# Fitting a nanobody to an insect Mcm7-like protein

The target is DNA replication licensing factor Mcm7-like isoform X1 from the insect group Neoptera, possibly a single domain of it. The site is largely helical, with a run of acidic side chains beside a hydrophobic patch.

Target sequence: MSKASLATSQPTVRGQTVFDRIFNTIQQFAGTNKVVKLAEVREQCASKGFGPDLIEECIESYEELNVWQVNQARTTLTFV

Starting nanobody: EVQLVESGGGLVQAGGFLRLSCELRGSIRSLLGMAWFRQAPGKEREFVAGMSYRTSYAEFVKGRFTISRDNAKSTVYLQMSSLKPEDTAIYFCARRRPLNLGNSVEAFAYWGRGTQVTVSS

Computed backbone of the complex, before any changes:
């Protein structure tokens, strides 16, 4: 199949998951700031080579786990 | 609470087509992480198609089924064509657990009640 079918769904055994790598990118970008702009988060993650849908899936996953909150307009991310 | 409501199943002749629908209701509004599974009598529940950062299909689909979505209706579809008697099963809509990209049953936290698809020869 295409390039998309070669992308693994993600190793979850013992290794660091792709979500861990995106989370670390966001956390390192934020530094000590509790509030960051989602546009900048997306840019920082994209600069590391992560695809946009994967970035959004990561943001939403941690939002569901209450690690951060995203405002209704989906423009800011606030660490809990 | 999260609720998944399937519809569109039924009886169809071999070679025919059906479109299954799954409406996502509740506190989770994104359709990323939605998937279809099926379970035939006496068999294990198996992955059919999934919507995530990429769309994926089980090998047996072989281009006959297409997963799609309508974000305005919070609904995911499974368009099935060239149906075979072997496709006879209960089809389940499912929502992936946070931080999980796998396609195994264990990767999914929420399940619909299923809709029966019966393909006659």
């Amino acid at each position: 199949m295409s390039k998309a079918s070669l992308a693994t769904s993600q190793p979850t055994v013992r290794g660091q998951t792709v979500f861990d790598r995106i989370f670390n990118t966001i956390q390192q970008f934020a530094g000590t700031n509790k509030v960051v702009k989602l546009a900048e988060v997306r840019e920082q993650c994209a600069s590391k080579g992560f695809g946009p849908d994967l970035i959004e899936e990561c943001i939403e996953s941690y939002e569901e786990l209450n690690v951060w909150q995203v405002n209704q307009a989906r423009t800011t991310l606030t660490f809990v | 609470e999260v609720q998944l409501v399937e519809s569109g199943g039924g009886l169809v002749q071999a070679g025919g087509f059906l479109r299954l629908s799954c409406e996502l209701r509740g506190s989770i509004r994104s359709l990323l992480g939605m998937a279809w599974f099926r379970q035939a009598p006496g068999k294990e529940r198996e992955f059919v198609a999934g919507m995530s950062y990429r769309t994926s299909y089980a090998e047996f689909v072989k281009g006959r089924f297409t997963i799609s979505r309508d974000n305005a209706k919070s609904t995911v579809y499974l368009q099935m064509s060239s149906l075979k008697p072997e496709d006879t099963a209960i089809y389940f809509c499912a929502r992936r657990r946070p931080l999980n990209l796998g396609n195994s049953v264990e990767a999914f936290a929420y399940w619909g009640r299923g809709t029966q698809v019966t393909v006659s020869s």

All structures and binding effects here are computed estimates that would need checking in the lab. Numbering runs sequentially along each chain, not by an antibody scheme.

The nanobody's CDR1 and CDR2 loops meet the acidic stretch from target Asp53 to Glu64, while CDR3 reaches target Phe19, Tyr62 and Leu65. Every change is made in the nanobody, and each candidate is built from and compared with the best design so far, the reference.

## The CDR3 tip and the edge of CDR1

Is binding to the target diminished in the Leu99Pro variant?

Prediction: Yes, greatly. In CDR3, Leu99 packs against target Phe19, Ser61, Tyr62 and Leu65, and its backbone hydrogen-bonds to Ser61. With proline, no reliable binding pose emerges. Proline has a shorter reach and no backbone NH, so it probably cannot reproduce leucine's fit.

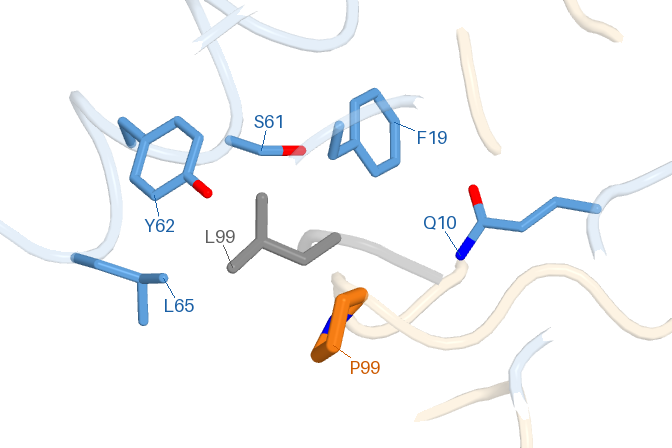
Leu99Pro on the reference pose near target Phe19, Ser61, Tyr62 and Leu65, with the old side chain gray, the new one orange and target residues blue. Dashes in these pictures mark polar contacts in a single prediction; only those that persist from model to model count as bonds in the text.

Would Ile28Thr strengthen the nanobody's grip?

Prediction: Yes, it strengthens binding. Ile28 in CDR1 rests against target Glu64, whereas threonine makes no lasting contact. Nearby, binder Arg29 now packs against target Glu60 and binder Ser30 adds a backbone hydrogen bond to it, although binder Arg95 loses its salt bridge to target Glu64. The gain may come from the loop settling differently. This candidate becomes the reference.

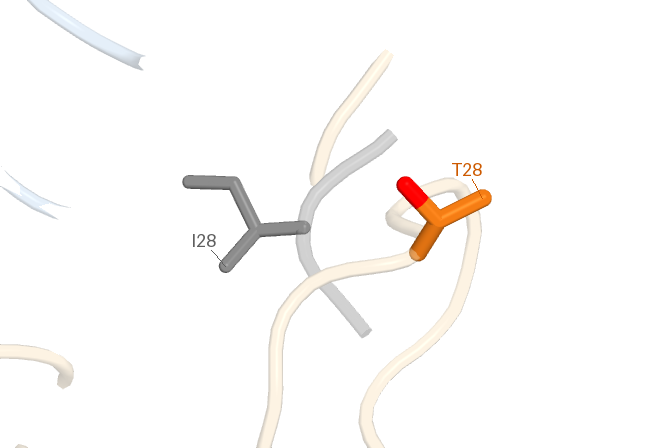
Ile28Thr, with the old binder laid onto the new pose and no target residue close enough to draw.

Is binding preserved, improved or reduced following Leu101Met?

Prediction: Preserved. Leu101 in CDR3 touches target Gly15 and Phe19, and methionine touches Val18 and Phe19. The pose shifts, and binder Ser52 loses its hydrogen bond to target Glu57. Either hydrophobic side chain seems able to cover Phe19, and the reference keeps leucine.

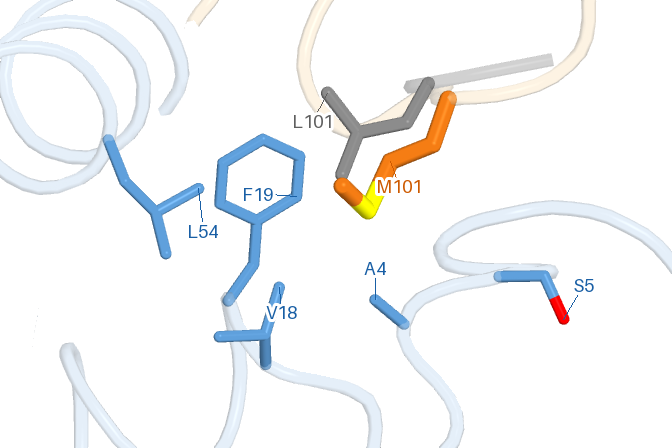
Leu101Met near target Val18 and Phe19, with the old binder laid onto the new pose.

## Along the acidic helix

Does Leu32Phe/Tyr53Leu/Pro98Ala do anything to binding at all?

Prediction: Yes, it weakens it severely. In the reference, Leu32 in CDR1 lies against target Asp53 and Glu57. Tyr53 in CDR2 covers target Asp53 and Leu54, with a backbone hydrogen bond to Glu57, and Pro98 in CDR3 sits on target Ser61, Glu64 and Leu65. Reshaping all three leaves no convincing pose, and the blame cannot be divided.

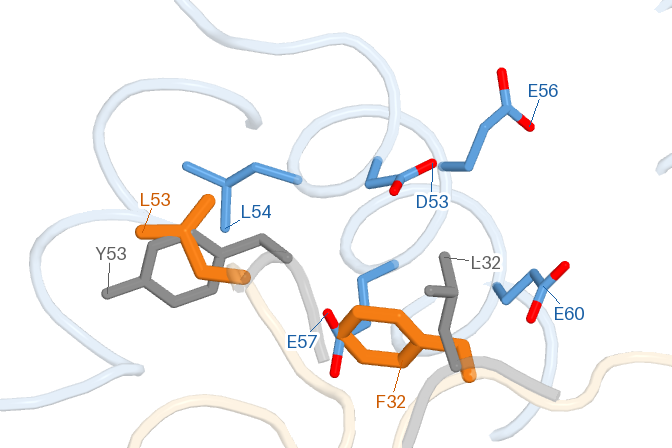
Tyr53Leu and Leu32Phe on the reference pose, near target Asp53, Leu54, Glu56 and Glu57.

Does Pro98Leu undermine what the reference already does well?

Prediction: Yes, badly. Proline's compact ring fits against target Ser61, Glu64 and Leu65, while the leucine variant finds no dependable placement. Hydrophobicity alone appears insufficient. Proline also restricts the backbone, which may hold neighboring Leu99 in position.

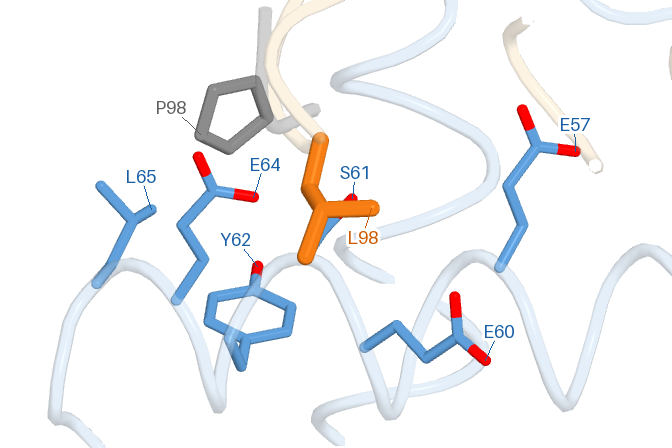
Pro98Leu on the reference pose, beside target Ser61, Glu64 and Leu65.

Would Ser30His/Ser52Arg/Tyr53Val likely compromise the nanobody's hold?

Prediction: Yes, and heavily. Ser30 in CDR1 and Ser52 in CDR2 hydrogen-bond to target Glu60 and Glu57, respectively, and Tyr53 covers target Leu54. The candidate has no trustworthy pose. Arginine might seem suited to an acidic surface, but larger residues may not fit where the serines do, and valine also removes the aromatic ring.

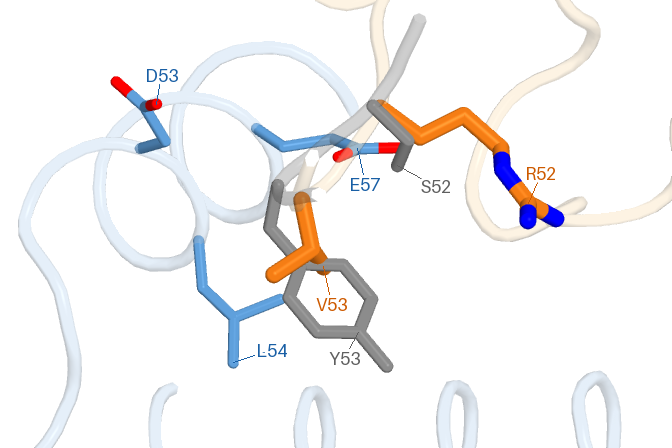
Tyr53Val and Ser52Arg near target Asp53, Leu54 and Glu57.

Is binding diminished in the Thr28Ile/Leu31Val variant?

Prediction: No, it is enhanced. Neither CDR1 position touches the target consistently before or after, so contacts do not explain the gain. With isoleucine restored, this design differs from the start only by Leu31Val, which suggests that valine helps indirectly, perhaps through loop shape. Both changes carry forward into the new reference.

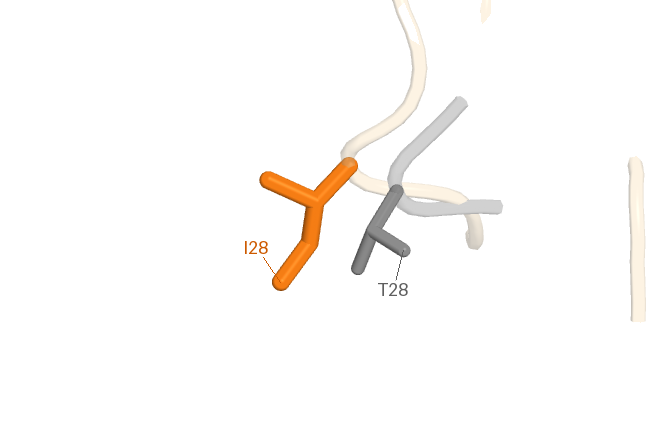
Thr28Ile, with no target residue near enough to be drawn.

## Around the hydrophobic contacts

Would Tyr53Trp/Arg96Lys/Leu101Val strengthen the grip?

Prediction: No, it weakens the grip sharply. Tyr53 packs on target Asp53 and Leu54 and Leu101 on target Phe19, while Arg96 in CDR3 has no stable contact. No clear pose survives the changes. Tryptophan may be too bulky or valine too short, and an indirect effect of lysine cannot be excluded.

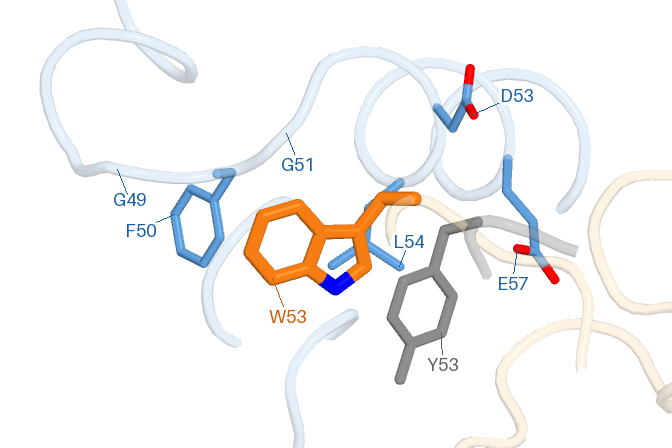
Tyr53Trp near target Phe50, Asp53, Leu54 and Glu57.

Is binding preserved, improved or reduced following Pro98Met/Leu101Thr?

Prediction: Greatly reduced. The proline against target Ser61, Glu64 and Leu65 becomes a flexible chain, and the leucine on target Phe19 becomes small and polar. The complex is no longer modelled with confidence. Losing proline could be enough, as Pro98Leu suggests, so threonine's role is unclear.

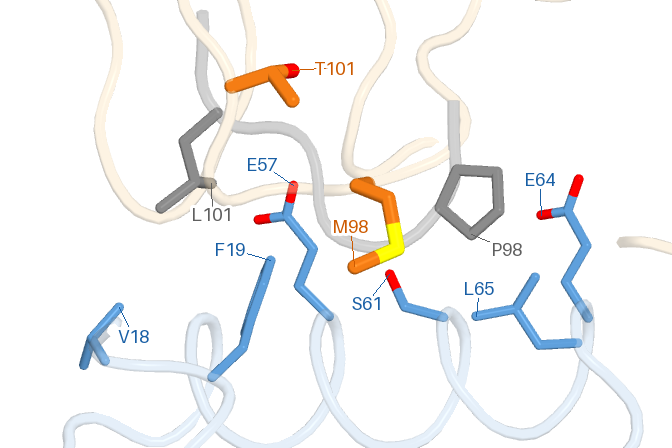
Pro98Met and Leu101Thr on the reference pose, near target Phe19, Ser61, Glu64 and Leu65.

Does Leu99Glu/Leu101His do anything to binding?

Prediction: Yes, it weakens it drastically. Both leucines cover target Phe19, and their polar replacements yield no reliable pose. Burying glutamate among hydrophobic residues is generally costly, and the acidic surroundings may repel it, though histidine could contribute too.

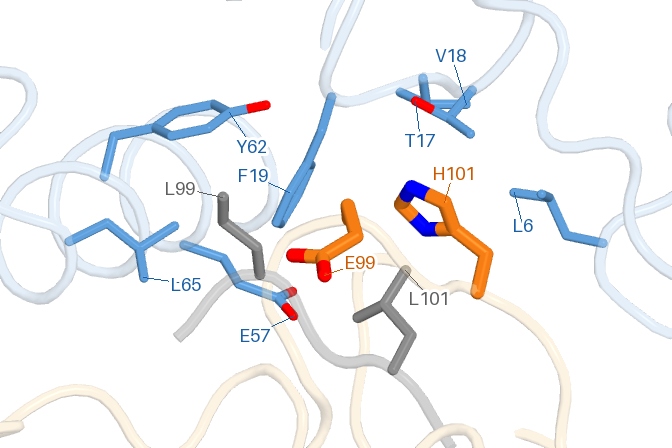
Leu99Glu and Leu101His near target Val18, Phe19, Tyr62 and Leu65.

Does Ser30Leu/Leu32Val/Leu99Ile undermine the reference's hold?

Prediction: Yes, to a large degree. Leucine lacks the hydroxyl that Ser30 offers target Glu60, and valine shortens the side chain lying on target Asp53 and Glu57. Isoleucine keeps Leu99's size but branches closer to the backbone, which may spoil its fit by target Tyr62. No credible pose remains, and no single cause can be identified.

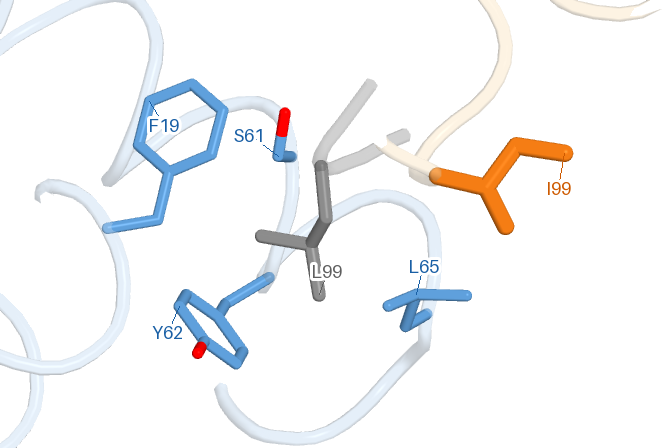
Leu99Ile on the reference pose, among target Phe19, Ser61, Tyr62 and Leu65.

## Across the binding loops

Would Ile28Thr/Arg95Lys/Leu101Met likely compromise the hold?

Prediction: Unlikely; the hold would probably tighten. Where Ile28 has no steady partner, threonine's hydroxyl now hydrogen-bonds to target Arg74. Arg95 in CDR3, bridging to target Glu60 in this reference, becomes a lysine without a lasting contact. Methionine keeps the packing on target Phe19, and binder Tyr110 gains a hydrogen bond to target Glu64.

The new hydrogen bonds may outweigh the lost salt bridge. Earlier, Ile28Thr alone was favorable and Leu101Met neutral, but in a different background, so the credit stays shared. All three changes enter the reference.

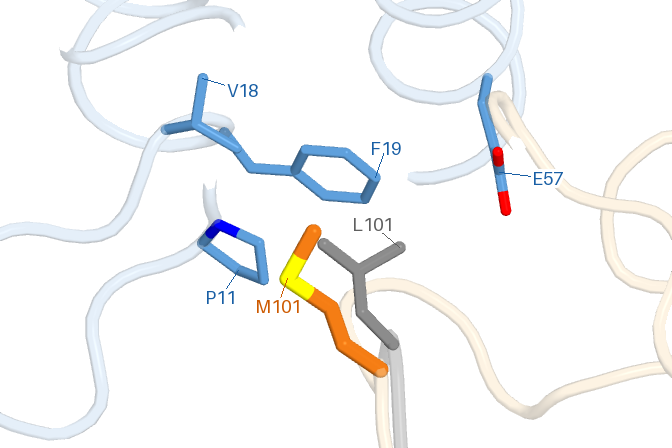
Leu101Met beside target Val18 and Phe19.

Is binding diminished in the Leu32Tyr/Ser52Tyr/Leu99Phe variant?

Prediction: Yes, markedly. Leu32 now rests on target Asp53, Glu56 and Glu57, Ser52 bonds to target Glu57, and Leu99 nestles by target Phe19 and Tyr62. With aromatic rings at all three positions, the nanobody has no convincing placement. Crowding is a plausible cause.

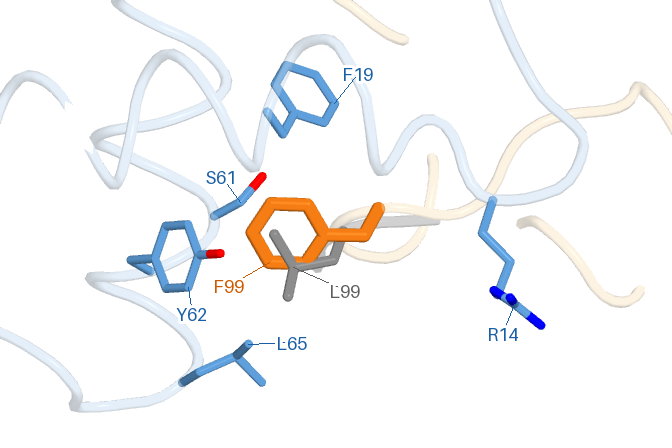
Leu99Phe among target Phe19, Ser61, Tyr62 and Leu65.

Would Gly33Leu/Arg54His/Pro98Glu strengthen the grip?

Prediction: No, the grip is far weaker. Gly33 in CDR1 only grazes target Glu57, and Arg54 in CDR2 has no regular partner. Pro98Glu removes the ring and puts a negative charge near target Glu64. The pose becomes uncertain, as with every other proline replacement, although leucine's added bulk may also matter.

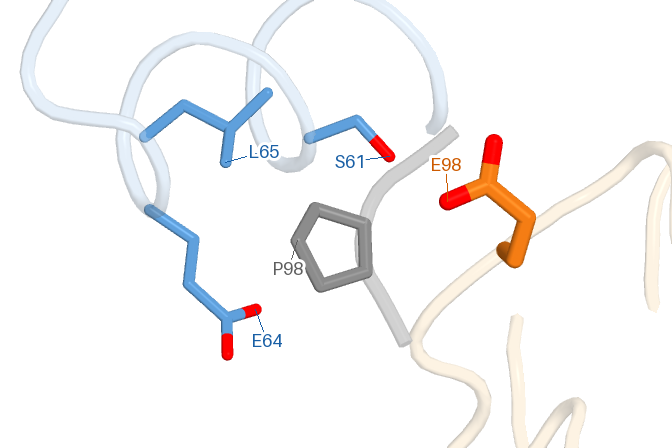
Pro98Glu on the reference pose, next to target Ser61, Glu64 and Leu65.

Is binding preserved, improved or reduced following Arg29Tyr/Leu99Gly?

Prediction: Much reduced. Arg29 in CDR1 lies along target Glu60, Glu63 and Glu64, forming a salt bridge to Glu63. Tyrosine lacks that complementary charge, and glycine removes the side chain that meets target Phe19 and Leu65. Either loss could explain why no dependable pose emerges.

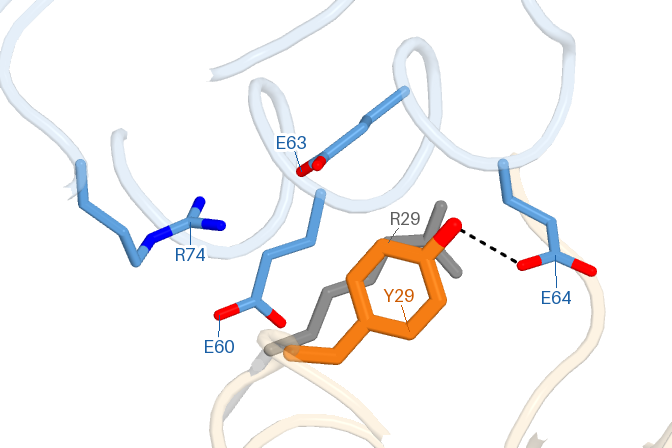
Arg29Tyr near target Glu60, Glu63, Glu64 and Arg74.

Does Leu32Thr/Leu99Ala do anything to binding?

Prediction: Yes, it weakens it greatly. Threonine offers less surface to target Asp53, Glu56 and Glu57, and alanine probably leaves a gap by target Phe19, Tyr62 and Leu65. Again the nanobody cannot be placed with confidence, and the reference stays unchanged.

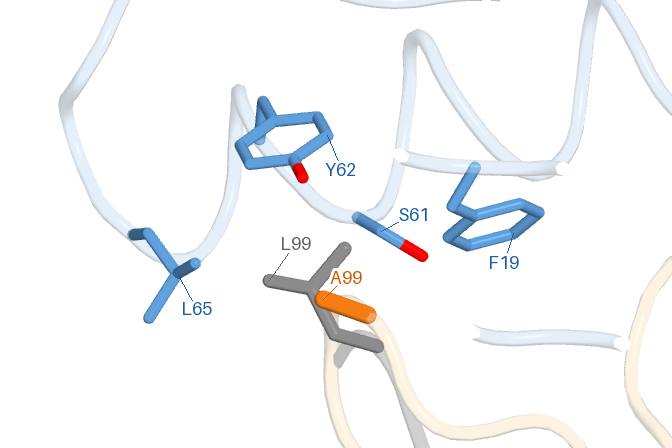
Leu99Ala facing target Phe19, Ser61, Tyr62 and Leu65.

## The whole interface

The best design carries Ile28Thr/Leu31Val/Arg95Lys/Leu101Met. It is predicted to bind far better than the start, with a confidently modelled interface.

Final nanobody: EVQLVESGGGLVQAGGFLRLSCELRGSTRSVLGMAWFRQAPGKEREFVAGMSYRTSYAEFVKGRFTISRDNAKSTVYLQMSSLKPEDTAIYFCAKRRPLNMGNSVEAFAYWGRGTQVTVSS

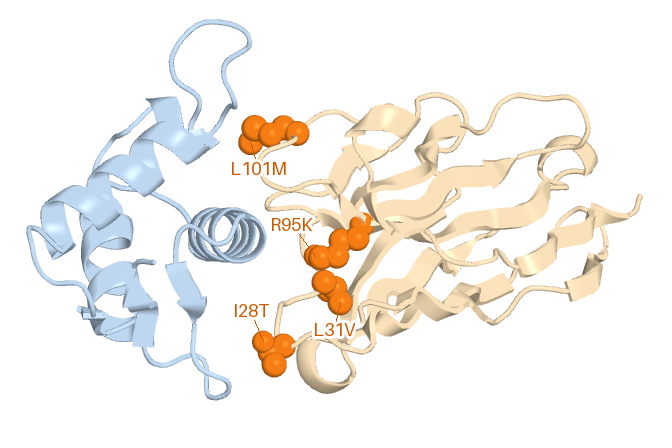
The final complex, with the target pale blue, the nanobody pale orange and side chains that differ from the start as orange spheres.

The predictions favor a closely fitted hydrophobic CDR3 tip: binder Pro98 against target Ser61, Glu64 and Leu65, and binder Leu99 against target Phe19, Ser61, Tyr62 and Leu65. Replacing either residue alone sharply weakens predicted binding. Binder position 101 accepts leucine or methionine over target Phe19.

Along the acidic helix, the favored design uses small hydrogen-bonding side chains, with binder Ser30 on target Glu60 and binder Ser52 on target Glu57. Binder Leu32 and Tyr53 supply packing, while binder Arg29 and framework Arg69 pair with target Glu63 and Asp53, respectively. Binder Thr28 and Tyr110 add hydrogen bonds to target Arg74 and Glu64. Support for the serines, Leu32, Tyr53 and Arg29 comes from contacts and combined changes, so it is less certain.

The predictions argue against replacing Pro98 or Leu99, adding bulk at the serines, or putting short or polar residues over the hydrophobic patch. They favor keeping that core and adjusting its margins, such as binder positions 28 and 31.